A minibinder against a fungal cupin protein

The starting design was a helical minibinder of 70 residues, set against the strands and loops of a cupin type-1 domain-containing protein from Pezizomycotina. All structures and binding outcomes described here were computed, not measured.

Target sequence: MRLTPLAQLRVSKHNIPACPSALESHFSQVGVVTPQWRYTMYQTSHFHSTSHEVLGISSGSAKLCFGHEDNPGKVVEQVSAGDVVVIPAGVAHRLLDDIEGGFQMVGCYPKGCSWDMCYGSEGEEDKVKGISKVHWFTKDSVYGDEGPVLDV

Starting binder: QRQSDEQYDALQEMAEKIEARLKRLHSRGEITSSQYRKYDPQLFHIMQQQAGDYDPILDALEELWEELNQ

The two are predicted to dock like this:
Amino acid sequence: MRLTPLAQLRVSKHNIPACPSALESHFSQVGVVTPQWRYTMYQTSHFHSTSHEVLGISSGSAKLCFGHEDNPGKVVEQVSAGDVVVIPAGVAHRLLDDIEGGFQMVGCYPKGCSWDMCYGSEGEEDKVKGISKVHWFTKDSVYGDEGPVLDV
Amino acid sequence: QRQSDEQYDALQEMAEKIEARLKRLHSRGEITSSQYRKYDPQLFHIMQQQAGDYDPILDALEELWEELNQ
Repeated sequence: MRLTPLAQLRVSKHNIPACPSALESHFSQVGVVTPQWRYTMYQTSHFHSTSHEVLGISSGSAKLCFGHEDNPGKVVEQVSAGDVVVIPAGVAHRLLDDIEGGFQMVGCYPKGCSWDMCYGSEGEEDKVKGISKVHWFTKDSVYGDEGPVLDV
Repeated sequence: QRQSDEQYDALQEMAEKIEARLKRLHSRGEITSSQYRKYDPQLFHIMQQQAGDYDPILDALEELWEELNQ
């Protein structure tokens, strides 16, 4: 549904302890993203037009859908505690299934960015134009000078 | 981070109670799908404000809970 470079979507495993406070401490120490909340993923497809998003999976496992469920090019990924997900600005995402219950994430955004909520609805055209202005990462949120974010 | 681990846990517990209530009301036909689509995003929005102060977030969750139990 939404503008995407799905090729910039990243799902990877990390050696950081999955507990939320450890994830938050590590993200803050690296200083690329700022952790802002702990919660599950919303079940309606949505995207952010002003910021990329980094999710540290802290508990459980889930199936997630990227690119909107009605899009033939959608990506479905199963994620679990210990995974990190990098969602580019403009990429729709939603929870499909909380596999064992208790799925939780630490939600993070690049330092200095604010985030919005977009649904692909009428009236969002000016926000959508802004997606191309959101600069990609120059450092990885977990590893800094190296890592999956930099492999594109 | 603005919250202690105990505060995060308290917010999560309240949110889970609200979500369970919403699902129960909807499955029993006591709220419409349109009402469900109104309330569920409100819960998500409140939980996404955790960079802010604890008391306003808890107050917002309690108000939503009270509304669902009218």

At the binder's N-terminus, Q1 rested against target E24. In helix 1, D5 formed a salt bridge with target R38, Y8 lay against that same arginine, and Q12 and A15 met target Y39. In helix 2, P41 touched target Y42, F44 nestled among target Y39, M41 and Y42, M47 leaned on target Y39, and Q48 lay against target W37 and W115. In the following loop, Q50 touched target W37 and hydrogen-bonded to the backbone of target R38, while A51 made a backbone-to-backbone hydrogen bond with target Q36. Each mutant was made from, and compared with, the best design so far, called the parent.

With Y8L in place, the binder was predicted to fall far short of the parent. Leucine still touched target R38, but it lacks the flat aromatic face that can stack against an arginine's charged group, which may explain the loss.

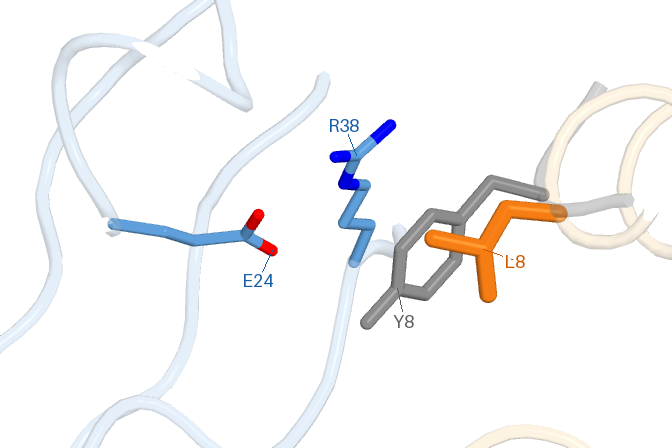
Y8L near target E24 and R38, with the old side chain gray, the new one orange and target residues blue. Throughout, dashed lines are the polar contacts of just the one model drawn; only those that persist from model to model count as bonds in the text.

Introducing A51K brought a steep decline in predicted binding. Like alanine, lysine sat against target Q36 and kept the loop's backbone hydrogen bond to it, so the contacts did not account for the result.

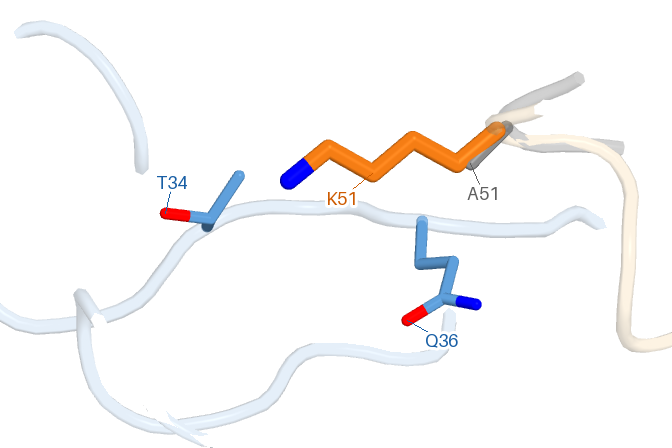
A51K beside target T34 and Q36.

Modelled binding by the mutant carrying F44H and A51L trailed far behind the parent's. The smaller, more polar histidine kept target Y39 and Y42 but lost target M41, and L51 no longer held target Q36. Either loss could have been responsible.

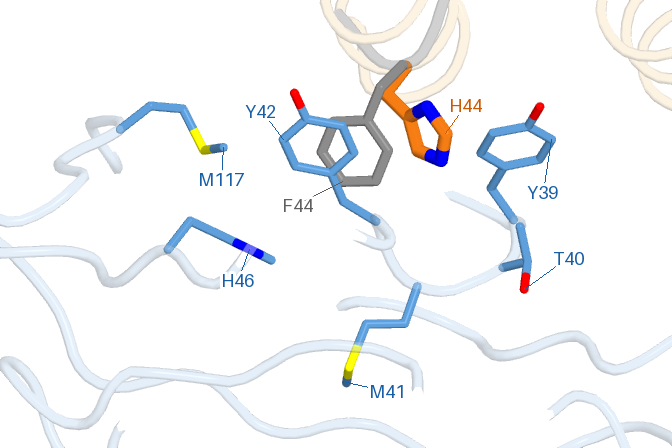
F44H among target Y39, M41 and Y42.

Q12E and F44V together produced much looser predicted binding than the parent's. E12 left target Y39 and only grazed target Q104, while the short valine reached target Y39 and Y42 but not M41. Both helices gave up packing, and their effects could not be separated.

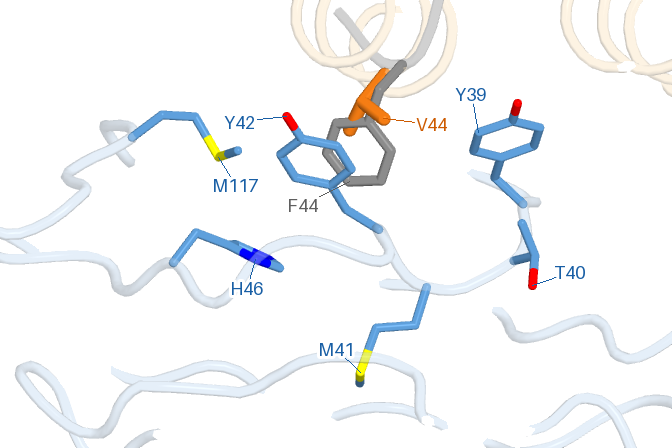
F44V with target Y39, M41 and Y42.

With Q48H and A51E in place, the binder was predicted to underperform the parent badly. Glutamine had lain against target W37 and W115, and alanine against target Q36, but the mutant could not be placed reliably, leaving no new contacts to interpret.

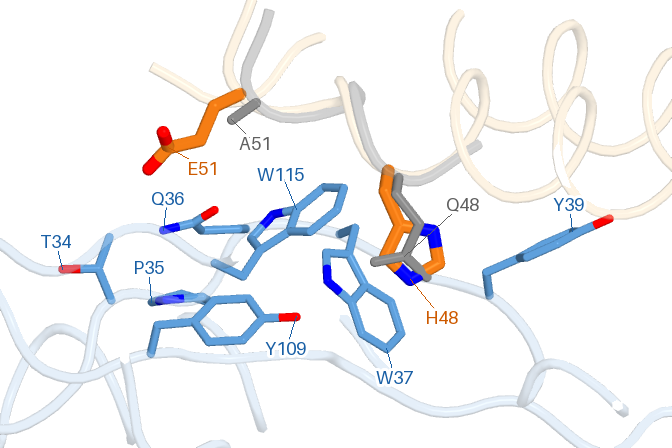
Q48H and A51E near target Q36, W37 and W115.

Introducing Y8F gave a decline in computed binding, though a milder one than Y8L. Phenylalanine still lay against target R38. Since it differs from tyrosine only by a hydroxyl, the comparison suggested that both ring and hydroxyl helped, although the contacts revealed no specific job for the hydroxyl.

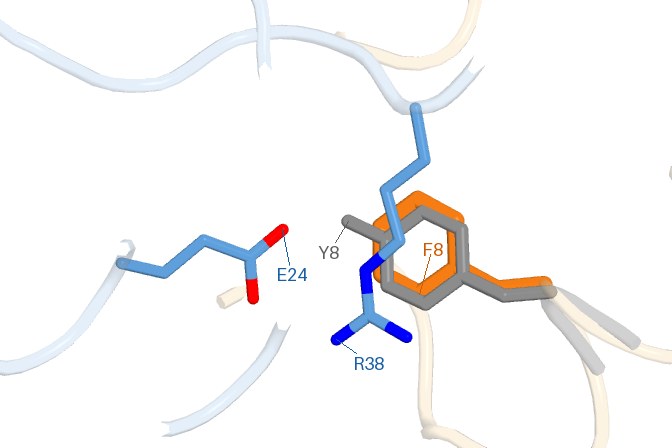
Y8F near target E24 and R38.

Predicted binding by the L43E and Q50M mutant fell far below the parent's, and no dependable pose emerged. L43 in helix 2 had only brushed target Y39, whereas Q50 had touched target W37 and bonded to the backbone of target R38. Methionine cannot replace that hydrogen bond, though the new charge at binder position 43 may also have hurt.

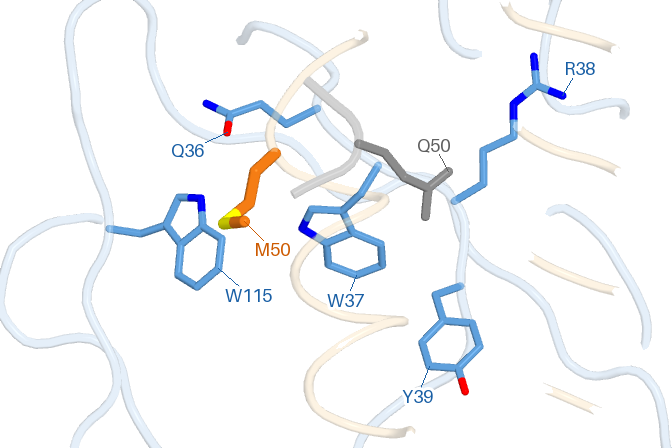
Q50M laid onto the parent's pose, near target W37, R38 and Y39.

A15Y with F44H produced far weaker modelled binding than the parent's. Y15 stayed against target Y39, but binder Q12 lost its contact there, perhaps through crowding. H44 touched target Y39 and Y42 and hydrogen-bonded to the former, while again losing target M41. A new hydrogen bond did not guarantee a better design.

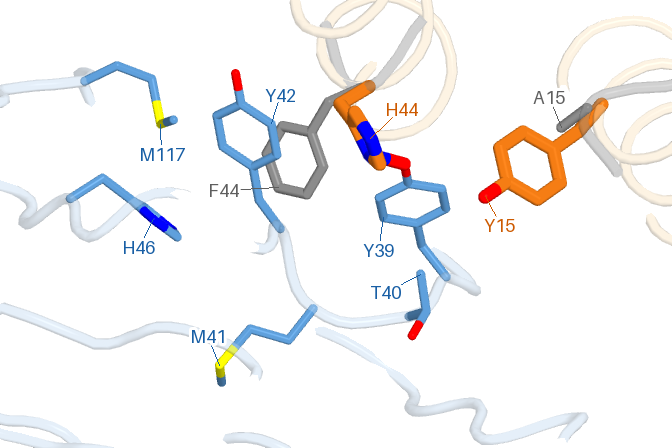
F44H and A15Y around target Y39, M41 and Y42.

With F44D and Q50A in place, the binder was expected to do far worse than the parent. It had no trustworthy placement. Aspartate put a charge where a hydrophobic ring had met target Y39, M41 and Y42, and alanine removed the amide that had bonded to target R38, so both were plausible causes.

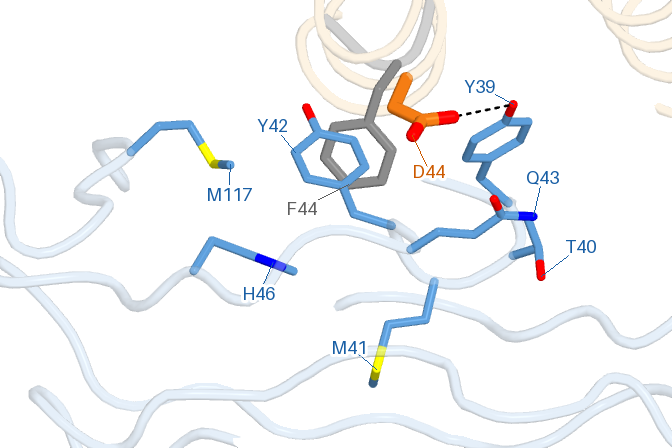
F44D with target Y39, M41 and Y42.

Introducing F44V and A51S lowered predicted binding relative to the parent. The binder shifted, with V44 now against target Y42, W115 and M117 and S51 scarcely reaching target Q36. Binder R2 gained a salt bridge to target E24, and binder D9 and Q12 gained hydrogen bonds to target Q104 and the F103 backbone, respectively. Meanwhile, binder P41 left target Y42 and binder Q48 left target W37. The new polar contacts may have compensated in part.

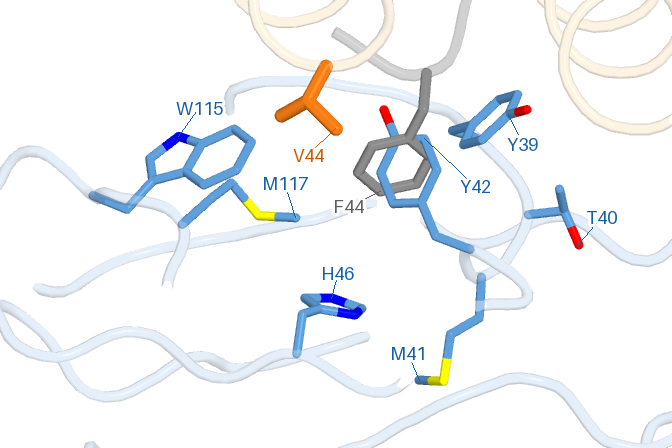
F44V near target Y39, Y42, W115 and M117.

Computed binding by the P41A and Q50M mutant lagged far behind the parent's. Alanine only skimmed target Y42, where proline had rested. M50 kept target W37 but lost the hydrogen bond to target R38, and binder Q12 came away from target Y39. The lost bond was again a suspect, though not an isolated one.

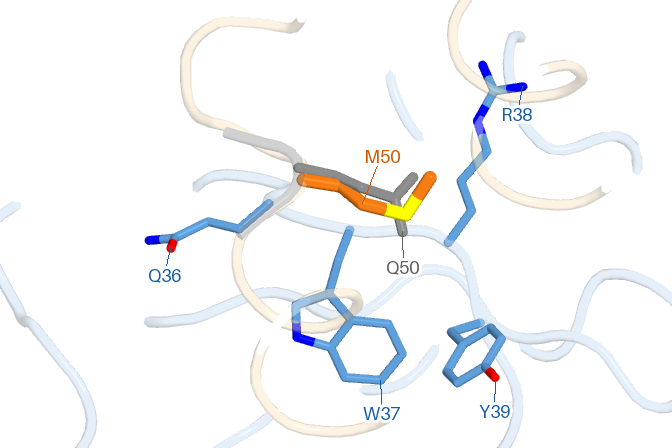
Q50M beside target W37 and R38.

A15K in the binder produced much looser predicted binding than the parent's, with no reliable pose. Alanine's small methyl group had fitted against target Y39, and a long, charged lysine probably could not be accommodated there.

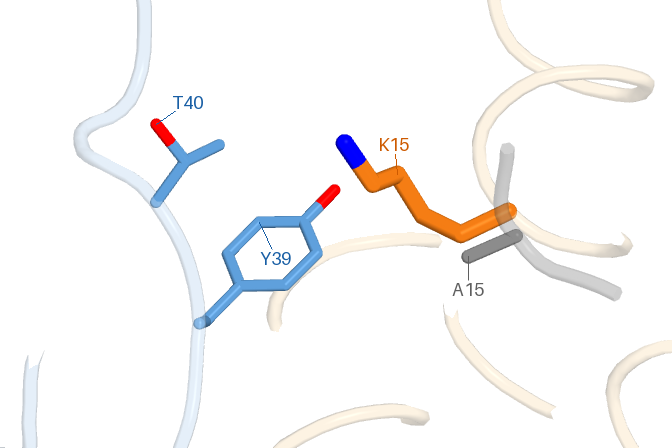
A15K beside target Y39 and T40.

With Q50H and A51V in place, the binder was predicted to underperform the parent. H50 touched target Q36, giving up target W37 and the bond to target R38, while V51 kept only its backbone bond to target Q36. New contacts from binder Y8 to target W37 and from binder H45 to target W115 apparently did not make up the difference.

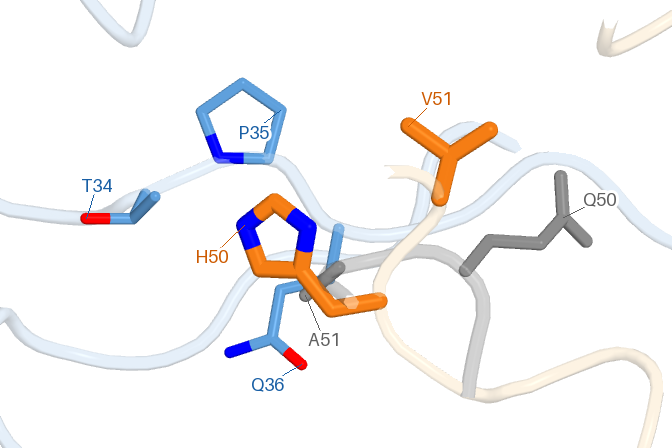
Q50H and A51V near target P35 and Q36, with the parent laid onto the new pose.

Introducing P41Q brought an improvement in predicted binding, and this mutant became the parent. Glutamine kept proline's contact with target Y42 and also reached target Y119, forming a hydrogen bond. Nearby, binder R37 gained a backbone hydrogen bond to target Y42, and binder D40 settled against that tyrosine. A polar side chain probably suited these tyrosines, and removing a proline may also have let helix 2 sit more comfortably.

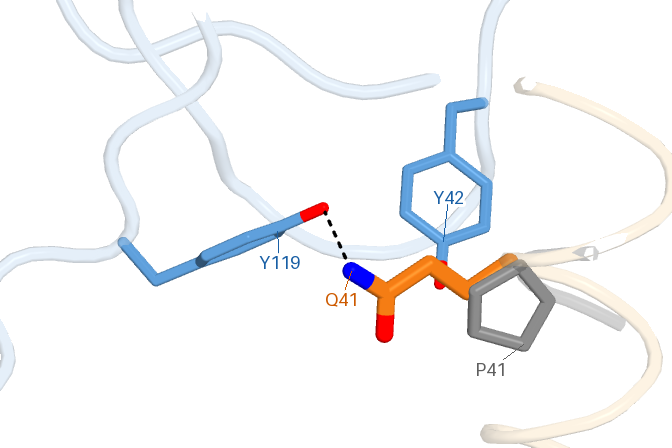
P41Q with target Y42 and Y119.

Modelled binding by the D40M and Q48G mutant surpassed that of the new parent, and both substitutions were carried forward. Methionine stayed against target Y42, offering the ring a nonpolar partner in place of a charge. Glycine only lightly touched target W37 and W115, but may have allowed a closer approach. Binder F44 gained target T40 and lost a contact with target M117, and binder Q41 lost its hydrogen bond to target Y119. Neither substitution could be credited alone.

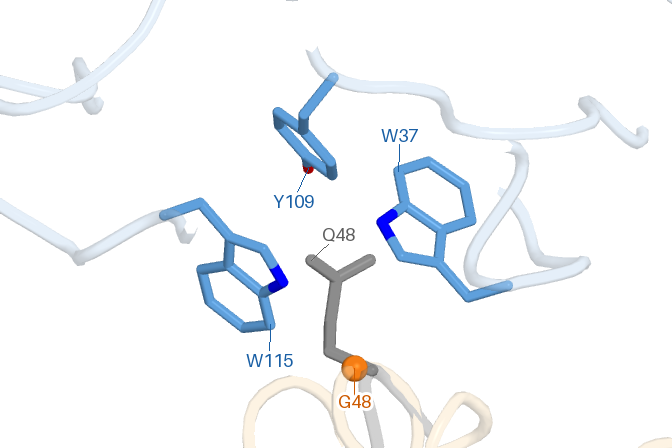
Q48G near target W37, Y109 and W115.

Q41D with Q42R produced tighter predicted binding than the parent's, and both were kept. D41 lay against target Y42, made a backbone hydrogen bond with it, and also hydrogen-bonded to target Y42 and Y119, as suits a carboxylate beside tyrosine hydroxyls. Binder R37 now touched target T44, while binder H45 met target W115 and binder G48 gained a backbone hydrogen bond to it. Binder position 42 had no lasting target contact before or after, making aspartate the likelier contributor, though an indirect effect of arginine remained possible.

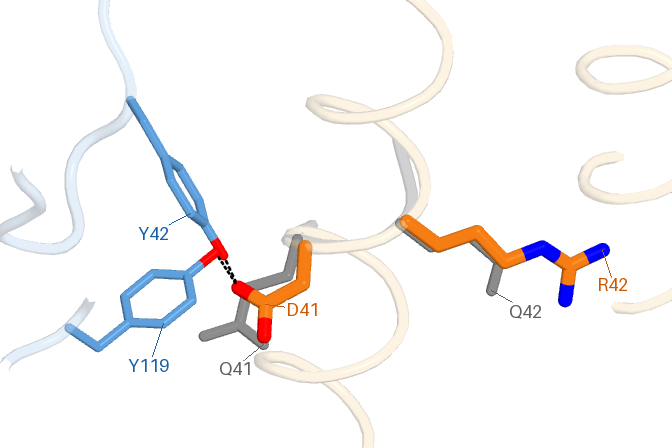
Q41D and Q42R with target Y42 and Y119.

With Y8V in place, the binder was predicted to fall far below this parent. Valine still touched target R38, but binder Q12 traded target Y39 for a hydrogen bond to the target R38 backbone, and binder H45 lost target W115. As with leucine, an aliphatic side chain seemed a poor substitute for the ring.

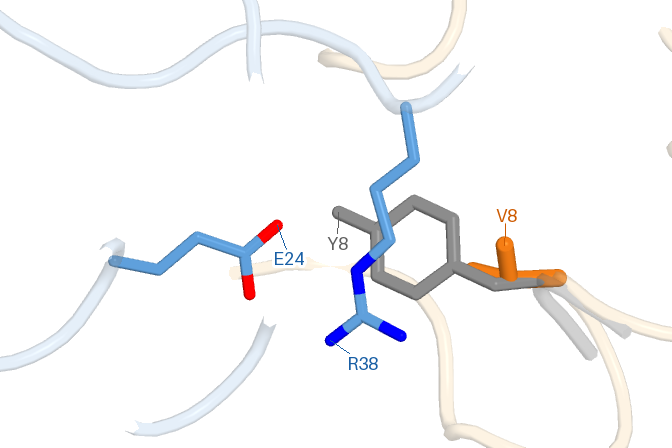
Y8V near target E24 and R38.

Introducing D5S and R37V caused a sharp drop in computed binding, and the mutant's position on the target was uncertain. Serine could not keep the salt bridge to target R38, and valine shortened a residue that had engaged target Y42 and T44. Valine is also a weaker helix former than arginine, but the cost could not be assigned to either substitution.

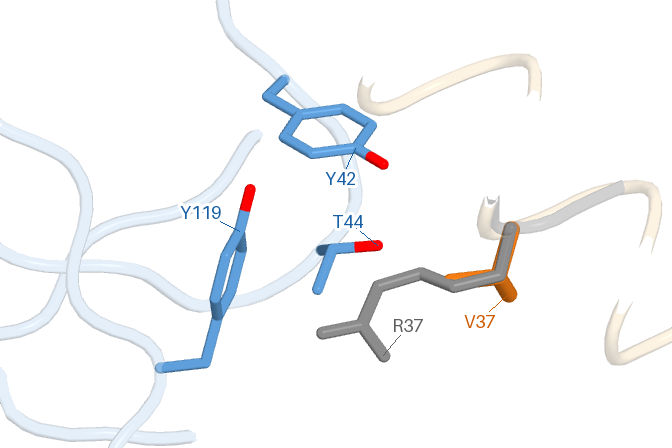
R37V laid onto the parent's pose, near target Y42, T44 and Y119.

The best design therefore carried D40M, P41D (by way of glutamine), Q42R and Q48G. It was predicted to bind far better than the starting design, with a confidently modelled interface.

Final binder: QRQSDEQYDALQEMAEKIEARLKRLHSRGEITSSQYRKYMDRLFHIMGQQAGDYDPILDALEELWEELNQ

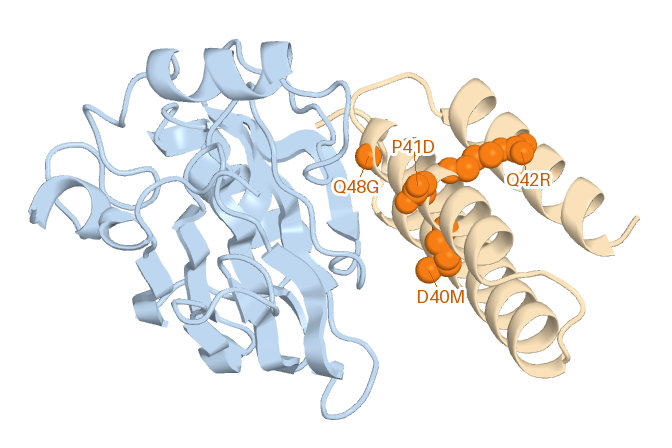
The final complex, with the target pale blue, the binder pale orange and side chains that differ from the start as orange spheres.

Against this target, the predictions favored tyrosine at binder position 8 beside target R38, with phenylalanine second and aliphatic residues far behind. They favored a small residue at position 15 against target Y39, and alanine at 51 beside target Q36; lysine was costly at both. The best design also kept the binder's acidic D5 for target R38, R37 beside target T44, the hydrophobic ring of F44 among target Y39, M41 and Y42, and the Q50 amide for the target backbone. Every mutant that replaced these fared worse, although always with a second substitution present.

The predicted gains all lay along helix 2. They favored a hydrogen-bonding side chain over proline at binder position 41, facing target Y42 and Y119, with aspartate doing best in company with binder R42. They also favored, as a pair, nonpolar methionine at position 40 against target Y42 and glycine at 48 beside target W115.